The target is the AbiEi antitoxin C-terminal domain-containing protein from ecological metagenomes.

Target sequence: MFGIRKEWIEEAQINITDKEKTIIDCLDIPQYCGGIIEVAKALKNNKFDRKKLENYAQRIGNSGVLRRLGYLYELLNIKIKLPKLNIRNYLLLDPTMPKKGPESAKWRLIINLDEKVLGEFE

Starting minibinder: QNDYLDPTLRKDGNKIKIEVEGQPFEIPLISKTYTLIFLQTDDTLFAAATYEEDGEIKPVKKPTFKLKKN

In silico complex, binder last:
């Protein structure tokens, strides 16, 4: 496991994610972090190491993370270099929200979040 | 320091008490490997705890909550 530090309390091991790994894990399972809008706020309001995010996104082995990160970077007008996506299926941008909204062909995502809310990040 | 939020962890009976940014929560003290996830957004801190069982990532019963930043 990468992007963590380890601590122990008796028989329990506690892994604590670093700042960039936190973003990656929240893109992987958005329901743990309040959904994709909260991740967008975190990206907007805090500084992250872009190269580290890109490296972690590729290492986690989940194309959904790459797609969501790429979409959010474009939304925030942040330039990023991500690998080419050879994927045909569509995923929800936010799996905590209903399957309804326009498609992003570039990212193979269903943009299932309020257009007004997303527009506030542009 | 490091890039992590710095929680305080302590044993309390059959529980682990976790405090981050002055906000407490608890998880069961059992023989598991937990991952703590702390997302700082604007004035809000989301905290979650997960564990891995049989190759699956599973939430603790109260895995996600919104903590107000003081």

Every structure and every effect on binding described here is predicted by computation, not measured.

## Step 1: L9I and I30T

The L9I/I30T variant is evaluated, and the predicted effect is inconsequential. Leu9, on the binder's first strand, lies against the target's Glu7, Ile9 and Ile14; isoleucine keeps only Ile9. Binder loop residue 30 loses a marginal contact. This edge of the interface seems to tolerate looser packing. The starting design remains the running best.

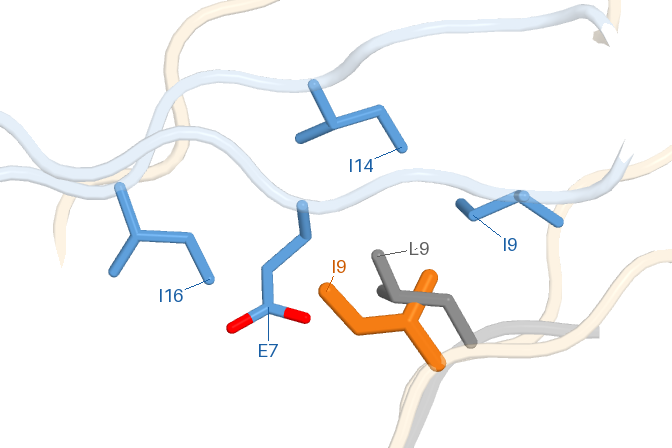
L9I beside target Glu7, Ile9, Ile14 and Ile16, with the old side chain gray, the new one orange and the target's residues blue. Only one of the repeated predictions is pictured each time, with dashes for its possible hydrogen bonds; some don't hold up in repeat predictions, and the text doesn't count them.

## Step 2: P7A and T35V

Incorporating P7A and T35V is not expected to alter affinity appreciably. Alanine gives up the contact that binder loop residue Pro7 makes with target Ile16. On the binder's fourth strand, Thr35 rests against target Asn15, whereas the similarly shaped valine meets Met1. Neither side chain looks essential, and neither mutation is kept.

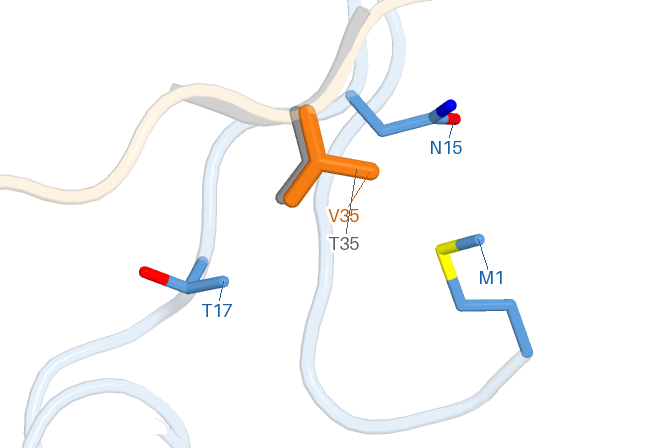
T35V with target Met1, Asn15 and Thr17.

## Step 3: K32Q and L39Y

The K32Q/L39Y variant is predicted to bind the target far worse. Binder Leu39, on the fourth strand, normally sits in a pocket formed by the target's Thr22, Cys26, Glu38, Val39 and Ala42. Binder Lys32 hydrogen-bonds to target Gln13 through the backbone, which glutamine could also do. The variant cannot be placed reliably, so crowding by tyrosine is only a suspicion. Both mutations are dropped.

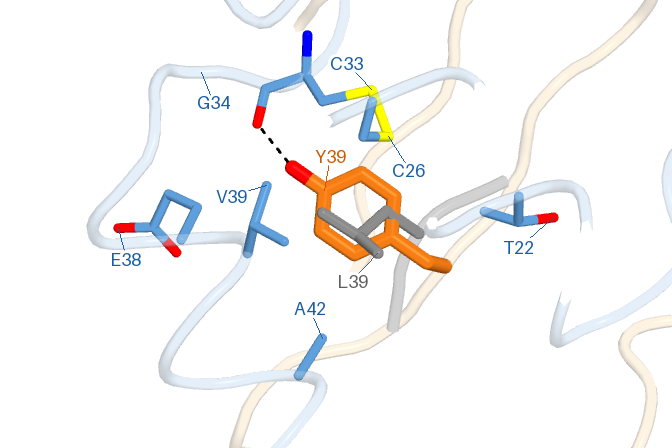
L39Y among target Thr22, Cys26, Glu38, Val39 and Ala42.

## Step 4: L39H and K58I

For L39H with K58I, the computed verdict is detrimental. Histidine hydrogen-bonds to the backbone of target Glu38 but loses Thr22, Val39 and Ala42, suggesting that a flat, polar ring fills the pocket poorly. Binder Lys58, on the sixth strand, only grazes target Tyr32, though its replacement may contribute too. The running best stands.

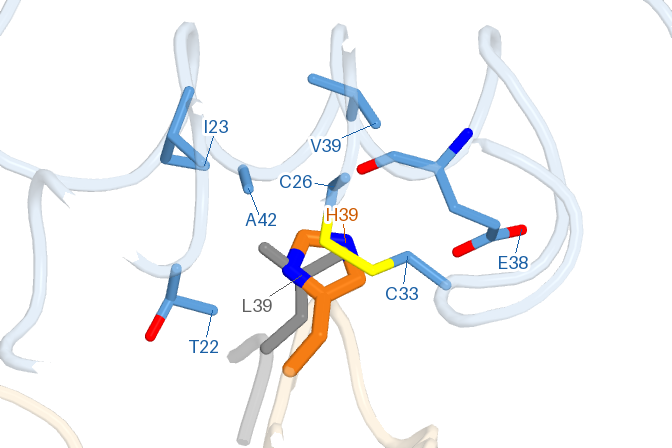
L39H with target Thr22, Cys26, Cys33, Glu38, Val39 and Ala42.

## Step 5: P7H and L39Y

Introducing P7H and L39Y is predicted to reduce affinity sharply. Binder His7 keeps target Ile16 and adds a hydrogen bond to Glu7, while binder Asp6 loses its salt bridge to target Arg5. Binder Tyr39 loses target Val39 and hydrogen-bonds to the Cys33 backbone. The new bonds bring no net benefit, and tyrosine's recurrence suggests that it fits this pocket badly. The pair is rejected.

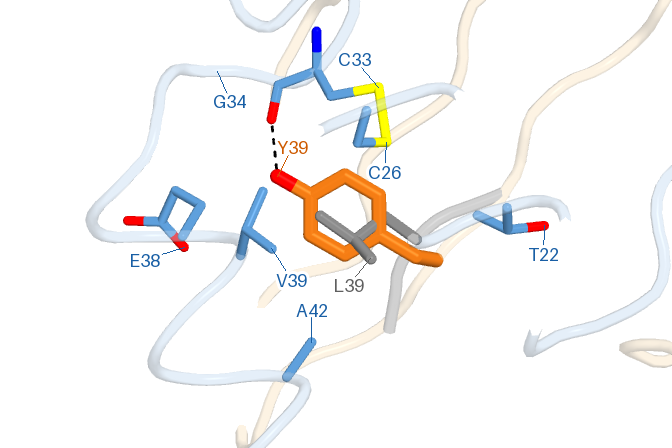
L39Y near target Cys26, Cys33, Glu38 and Val39.

## Step 6: L29Y and F46Y

The L29Y/F46Y variant binds the target better in the prediction. On the binder's fifth strand, Tyr46 preserves phenylalanine's contacts with target Cys33, Gly34 and Glu38, and its hydroxyl adds a hydrogen bond to Glu38. In a binder loop, Tyr29 settles against target Ala12, which leucine only brushed. Either could explain the gain. Both are carried forward in the new running best.

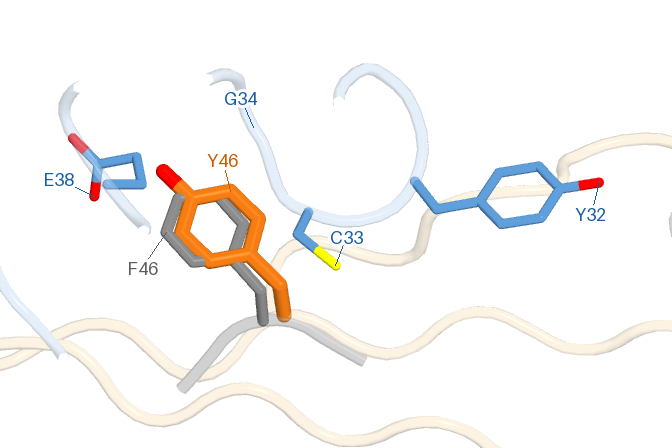
F46Y with target Tyr32, Cys33, Gly34 and Glu38.

## Step 7: P7A and Y34Q

The modelled effect of P7A with Y34Q is detrimental. Binder Tyr34, on the fourth strand, covers target Ile14 and pairs through its backbone with Gln13 and Asn15. Glutamine retains only the Asn15 pairing, and binder Ala7 again leaves target Ile16. Since P7A was tolerated in step 2, the lost ring is the likelier cause; it may help hold the strands together. Neither mutation is retained.

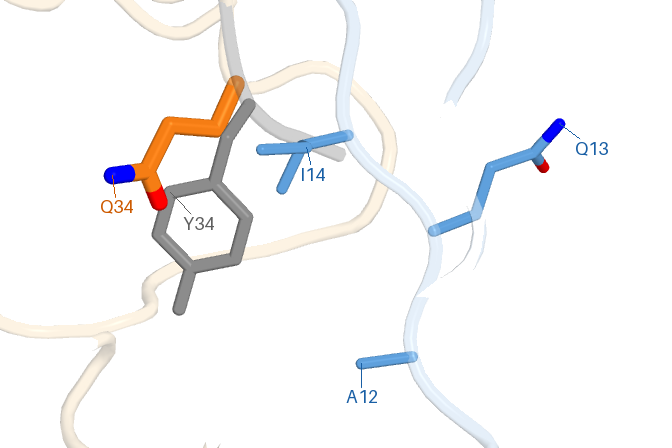
Y34Q beside target Ala12, Gln13 and Ile14.

## Step 8: K11E and L39Y

Incorporating K11E and L39Y is expected to lower affinity greatly, and no dependable bound structure emerges. Binder Lys11, on the first strand, lies against target Glu10, where glutamate would bring like charges together. Tyrosine at binder position 39 has now accompanied a large predicted loss with three different partners, making it the main suspect. The running best is unchanged.

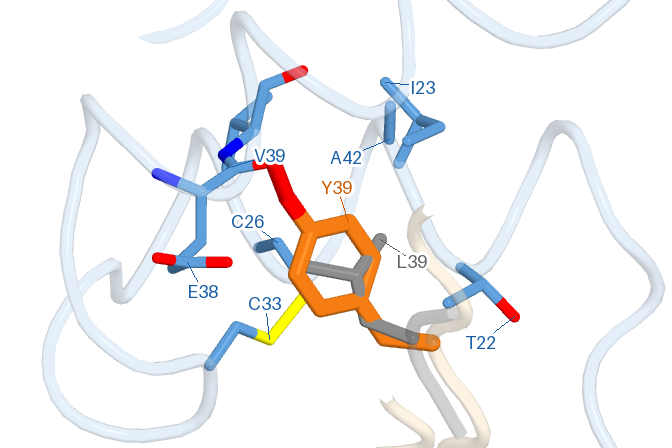
L39Y with target Thr22, Ile23, Cys26, Glu38 and Ala42.

## Step 9: L5A and L39D

The L5A/L39D variant is modelled as binding far worse, with its position on the target uncertain. Binder Leu5, in a loop, has only glancing contact with target Arg5 and Ile16. Aspartate at binder position 39 would put a negative charge in a largely nonpolar pocket beside target Glu38, the more plausible source of the loss. Both mutations are discarded.

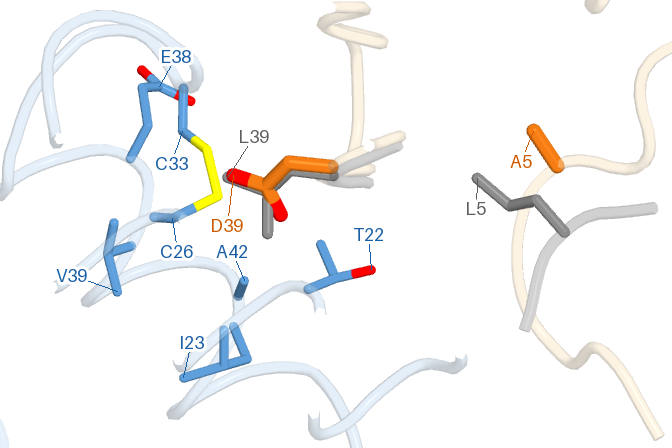
L39D and L5A, shown with target Thr22, Cys26, Glu38, Val39 and Ala42.

## Step 10: I37R and A48S

For I37R with A48S, the predicted verdict is beneficial. On the binder's fourth strand, Ile37 touches target Thr22; the longer arginine instead runs along Thr17 and forms a salt bridge with Asp25. Binder Ser48, on the fifth strand, meets target Tyr32 as alanine did. Charge pairing is the likelier explanation, although neither mutation is tested alone. This variant becomes the running best.

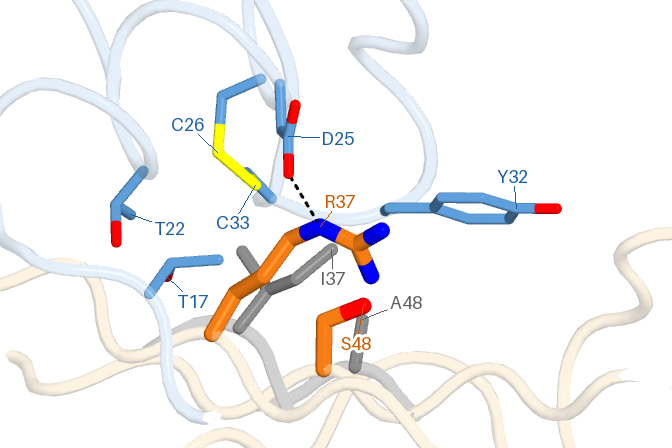
I37R and A48S with target Thr17, Thr22, Asp25 and Tyr32.

## Step 11: Q40L and D42K

Adding Q40L and D42K should leave predicted affinity about the same. Binder residue 40, ending the fourth strand, hydrogen-bonds to target Asn46 through its backbone, so leucine keeps that bond. In the following loop, binder Lys42 rests against target Asn45, which aspartate hardly reached. The running best stays as it is.

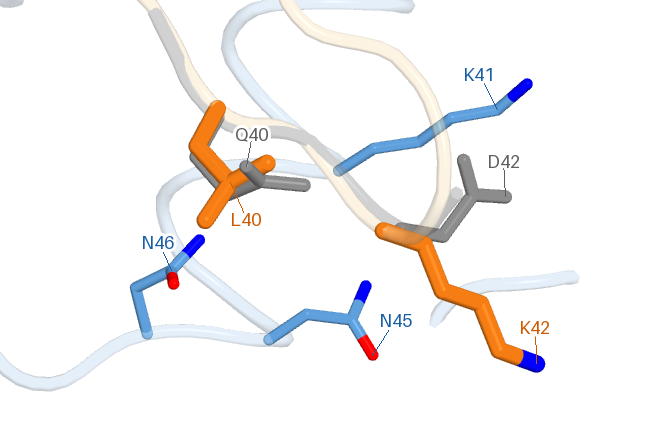
Q40L and D42K with target Lys41, Asn45 and Asn46.

## Step 12: D42K and K58V

The D42K/K58V variant is predicted to bind the target worse. Binder Lys42 reaches target Asn45 and Glu122, while binder residue 58 makes no lasting contact before or after. D42K was tolerated in step 11, which points toward K58V, but the contacts at these positions do not explain the loss. Neither is kept.

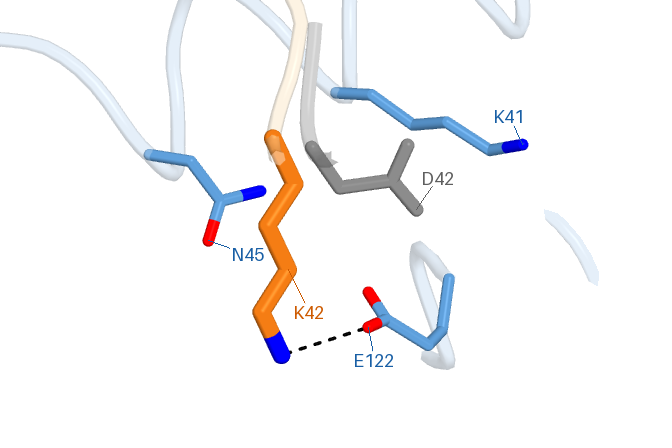
D42K near target Lys41, Asn45 and Glu122.

## Step 13: S31P and D42K

S31P with D42K is computed to be inconsequential. Binder Pro31, in a loop, meets target Glu11, and binder Lys42 forms a salt bridge with target Glu122. Meanwhile, binder Lys32 loses its salt bridge to target Glu11. These changes may cancel, or a bridge to the target's presumably mobile last residue may be worth little. The running best stands.

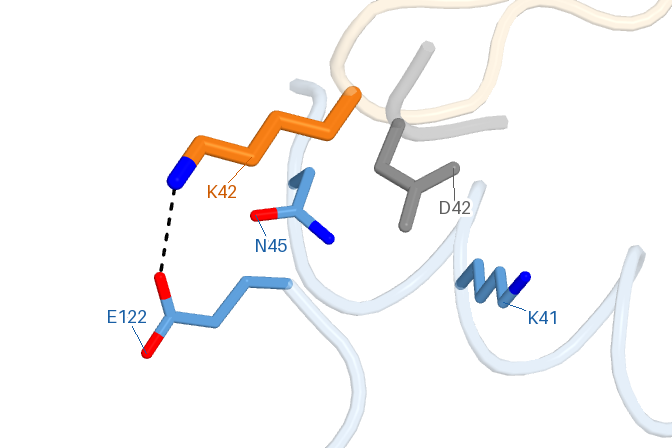
D42K alongside target Lys41, Asn45 and Glu122.

## Step 14: F38W and T50A

Incorporating F38W and T50A is predicted to reduce affinity. Binder Phe38, on the fourth strand, lies against target Ile16, which the bulkier tryptophan only skims. On the fifth strand, shortening binder Thr50 removes its contact with target Tyr32. Each mutation gives up packing, so either may be responsible, and both are dropped.

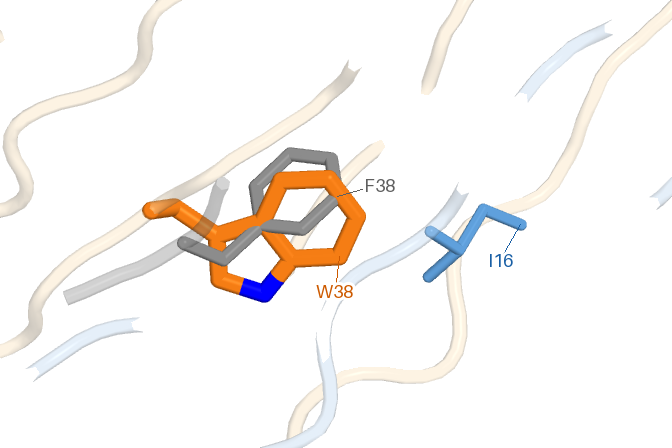
F38W next to target Ile16.

## Step 15: L36T and P63Y

The L36T/P63Y variant is expected to bind the target worse. Binder Thr36 maintains the fourth strand's backbone pairing with target Asn15 and Thr17 and adds a hydrogen bond, but loses leucine's contact with Ile14. Binder loop residue 63 loses only a faint contact with target Tyr32. The extra bond probably cannot replace nonpolar cover over Ile14. The pair is not adopted.

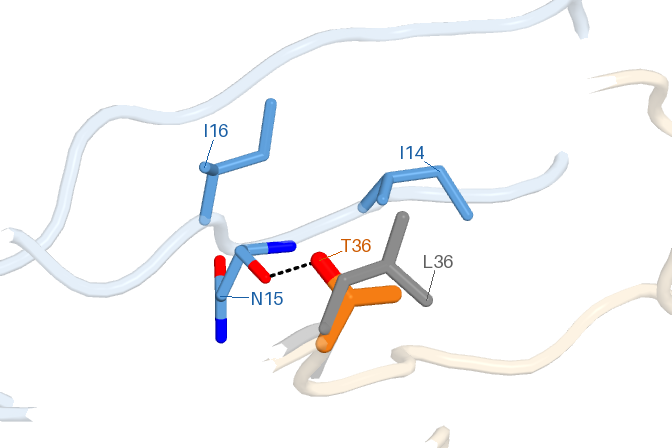
L36T with target Ile14, Asn15 and Ile16.

## Step 16: Y34H and L36Y

For Y34H with L36Y, the modelled verdict is strongly detrimental. Binder His34 loses tyrosine's packing against target Ala12 and Ile14 and its backbone pairing with Gln13 and Asn15. Binder Tyr36 still touches target Ile14 and remains paired with Asn15 and Thr17. As in step 7, replacing Tyr34 appears to loosen this end of the strand, though the larger neighbour may contribute. Both are rejected.

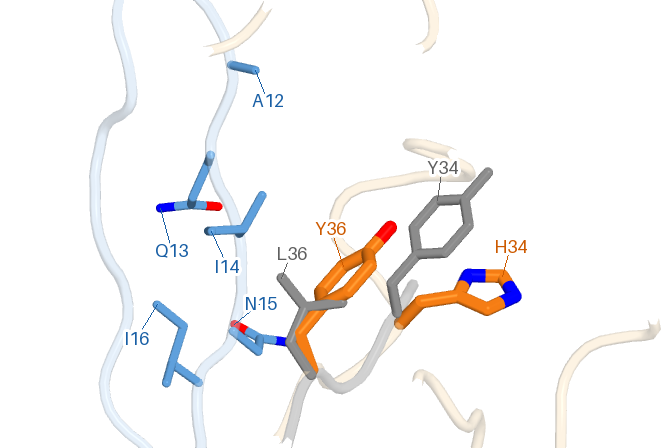
L36Y and Y34H along target Ala12, Gln13, Ile14, Asn15 and Ile16.

## Step 17: R37H and F38Y

Introducing R37H and F38Y is predicted to cut affinity severely. Binder His37 hydrogen-bonds to target Asp25 but, being mostly uncharged, does not reproduce arginine's salt bridge. Binder Tyr38, like tryptophan before it, makes only slight contact with target Ile16. Lost charge pairing and poorer packing plausibly add up. The running best is unchanged.

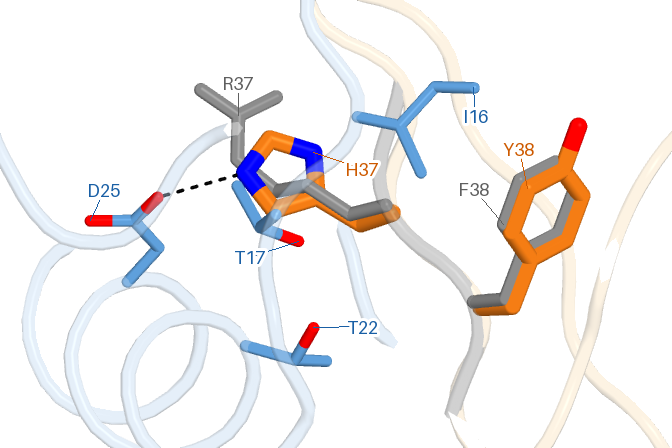
R37H and F38Y with target Ile16, Thr17, Thr22 and Asp25.

## Step 18: L39G and Q40L

The L39G/Q40L variant binds worse in the model. Glycine removes binder Leu39's contacts with target Thr22, Cys26, Glu38 and Ala42, while binder Leu40 keeps the backbone bond to target Asn46. Q40L was tolerated in step 11, so the vacant pocket is the probable cause. The loss is smaller than with the tyrosine or aspartate variants, hinting that a poor occupant costs more than none. Neither mutation is kept.

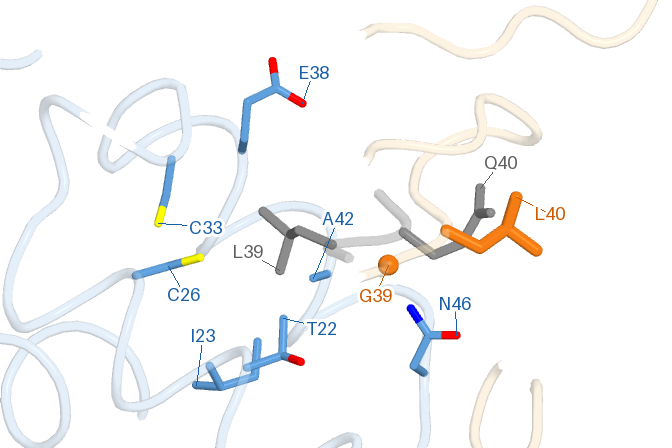
L39G and Q40L with target Thr22, Cys26, Glu38, Ala42 and Asn46.

## Step 19: I16P and K32R

The predicted effect of I16P with K32R is strongly detrimental. Binder Arg32 keeps the backbone bond to target Gln13 but loses lysine's salt bridge to Glu11, which also disappeared in step 13 without a net penalty. Binder Ile16 has little target contact, but it lies within the second strand, where proline removes a backbone hydrogen-bond donor. A disturbed binder fold is therefore a reasonable guess. Both mutations are discarded.

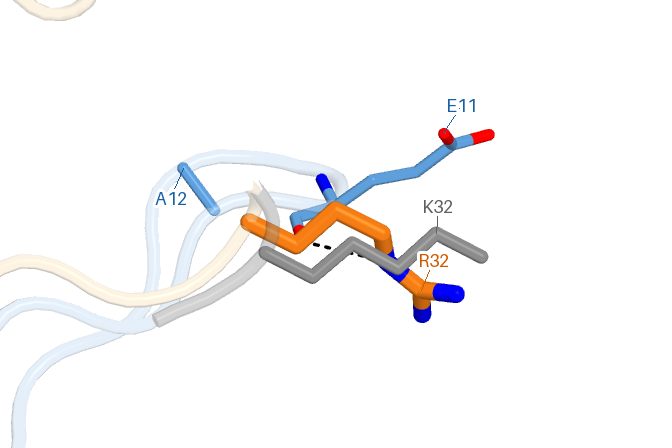
K32R near target Glu11 and Ala12.

## The resulting design

The best design overall comes from step 10 and carries L29Y, I37R, F46Y and A48S. It is predicted to bind better than the starting design, and its interface is modelled with confidence.

Final sequence: QNDYLDPTLRKDGNKIKIEVEGQPFEIPYISKTYTLRFLQTDDTLYASATYEEDGEIKPVKKPTFKLKKN

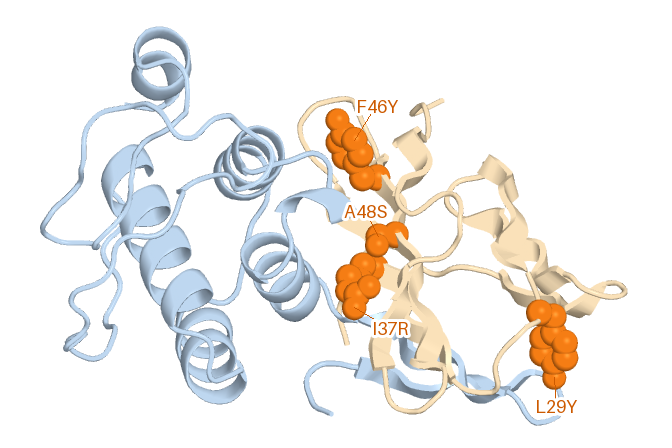
The whole final complex, with the target pale blue, the binder pale orange and the side chains that differ from the start as orange spheres.

## What this target wants

The predictions favor a binder strand that pairs with the target's backbone from Gln13 to Thr17 and supports that pairing with nonpolar side chains. Binder Tyr34 and Leu36 cover target Ile14, and binder Phe38 meets target Ile16. Leucine is favored at binder position 39, in the pocket lined by target Thr22, Cys26, Glu38 and Ala42. Every variant with tyrosine, histidine, aspartate or glycine there has lower predicted affinity.

Around this core, the predictions favor arginine at binder position 37 for target Asp25, tyrosine at 46 for target Glu38, and tyrosine at 29 against target Ala12. Binder Ser48 and Thr50 supply small side chains against target Tyr32. Because all mutations come in pairs, these individual preferences remain inferences.

Binder positions 7, 9, 30, 31, 35, 40 and 42 appear more permissive. The predictions argue against polar replacements at binder positions 34 and 36, larger rings at 38, loss of the charge at 37, and proline within a binder strand. Above all, they discourage trading well-fitted nonpolar packing for an extra hydrogen bond.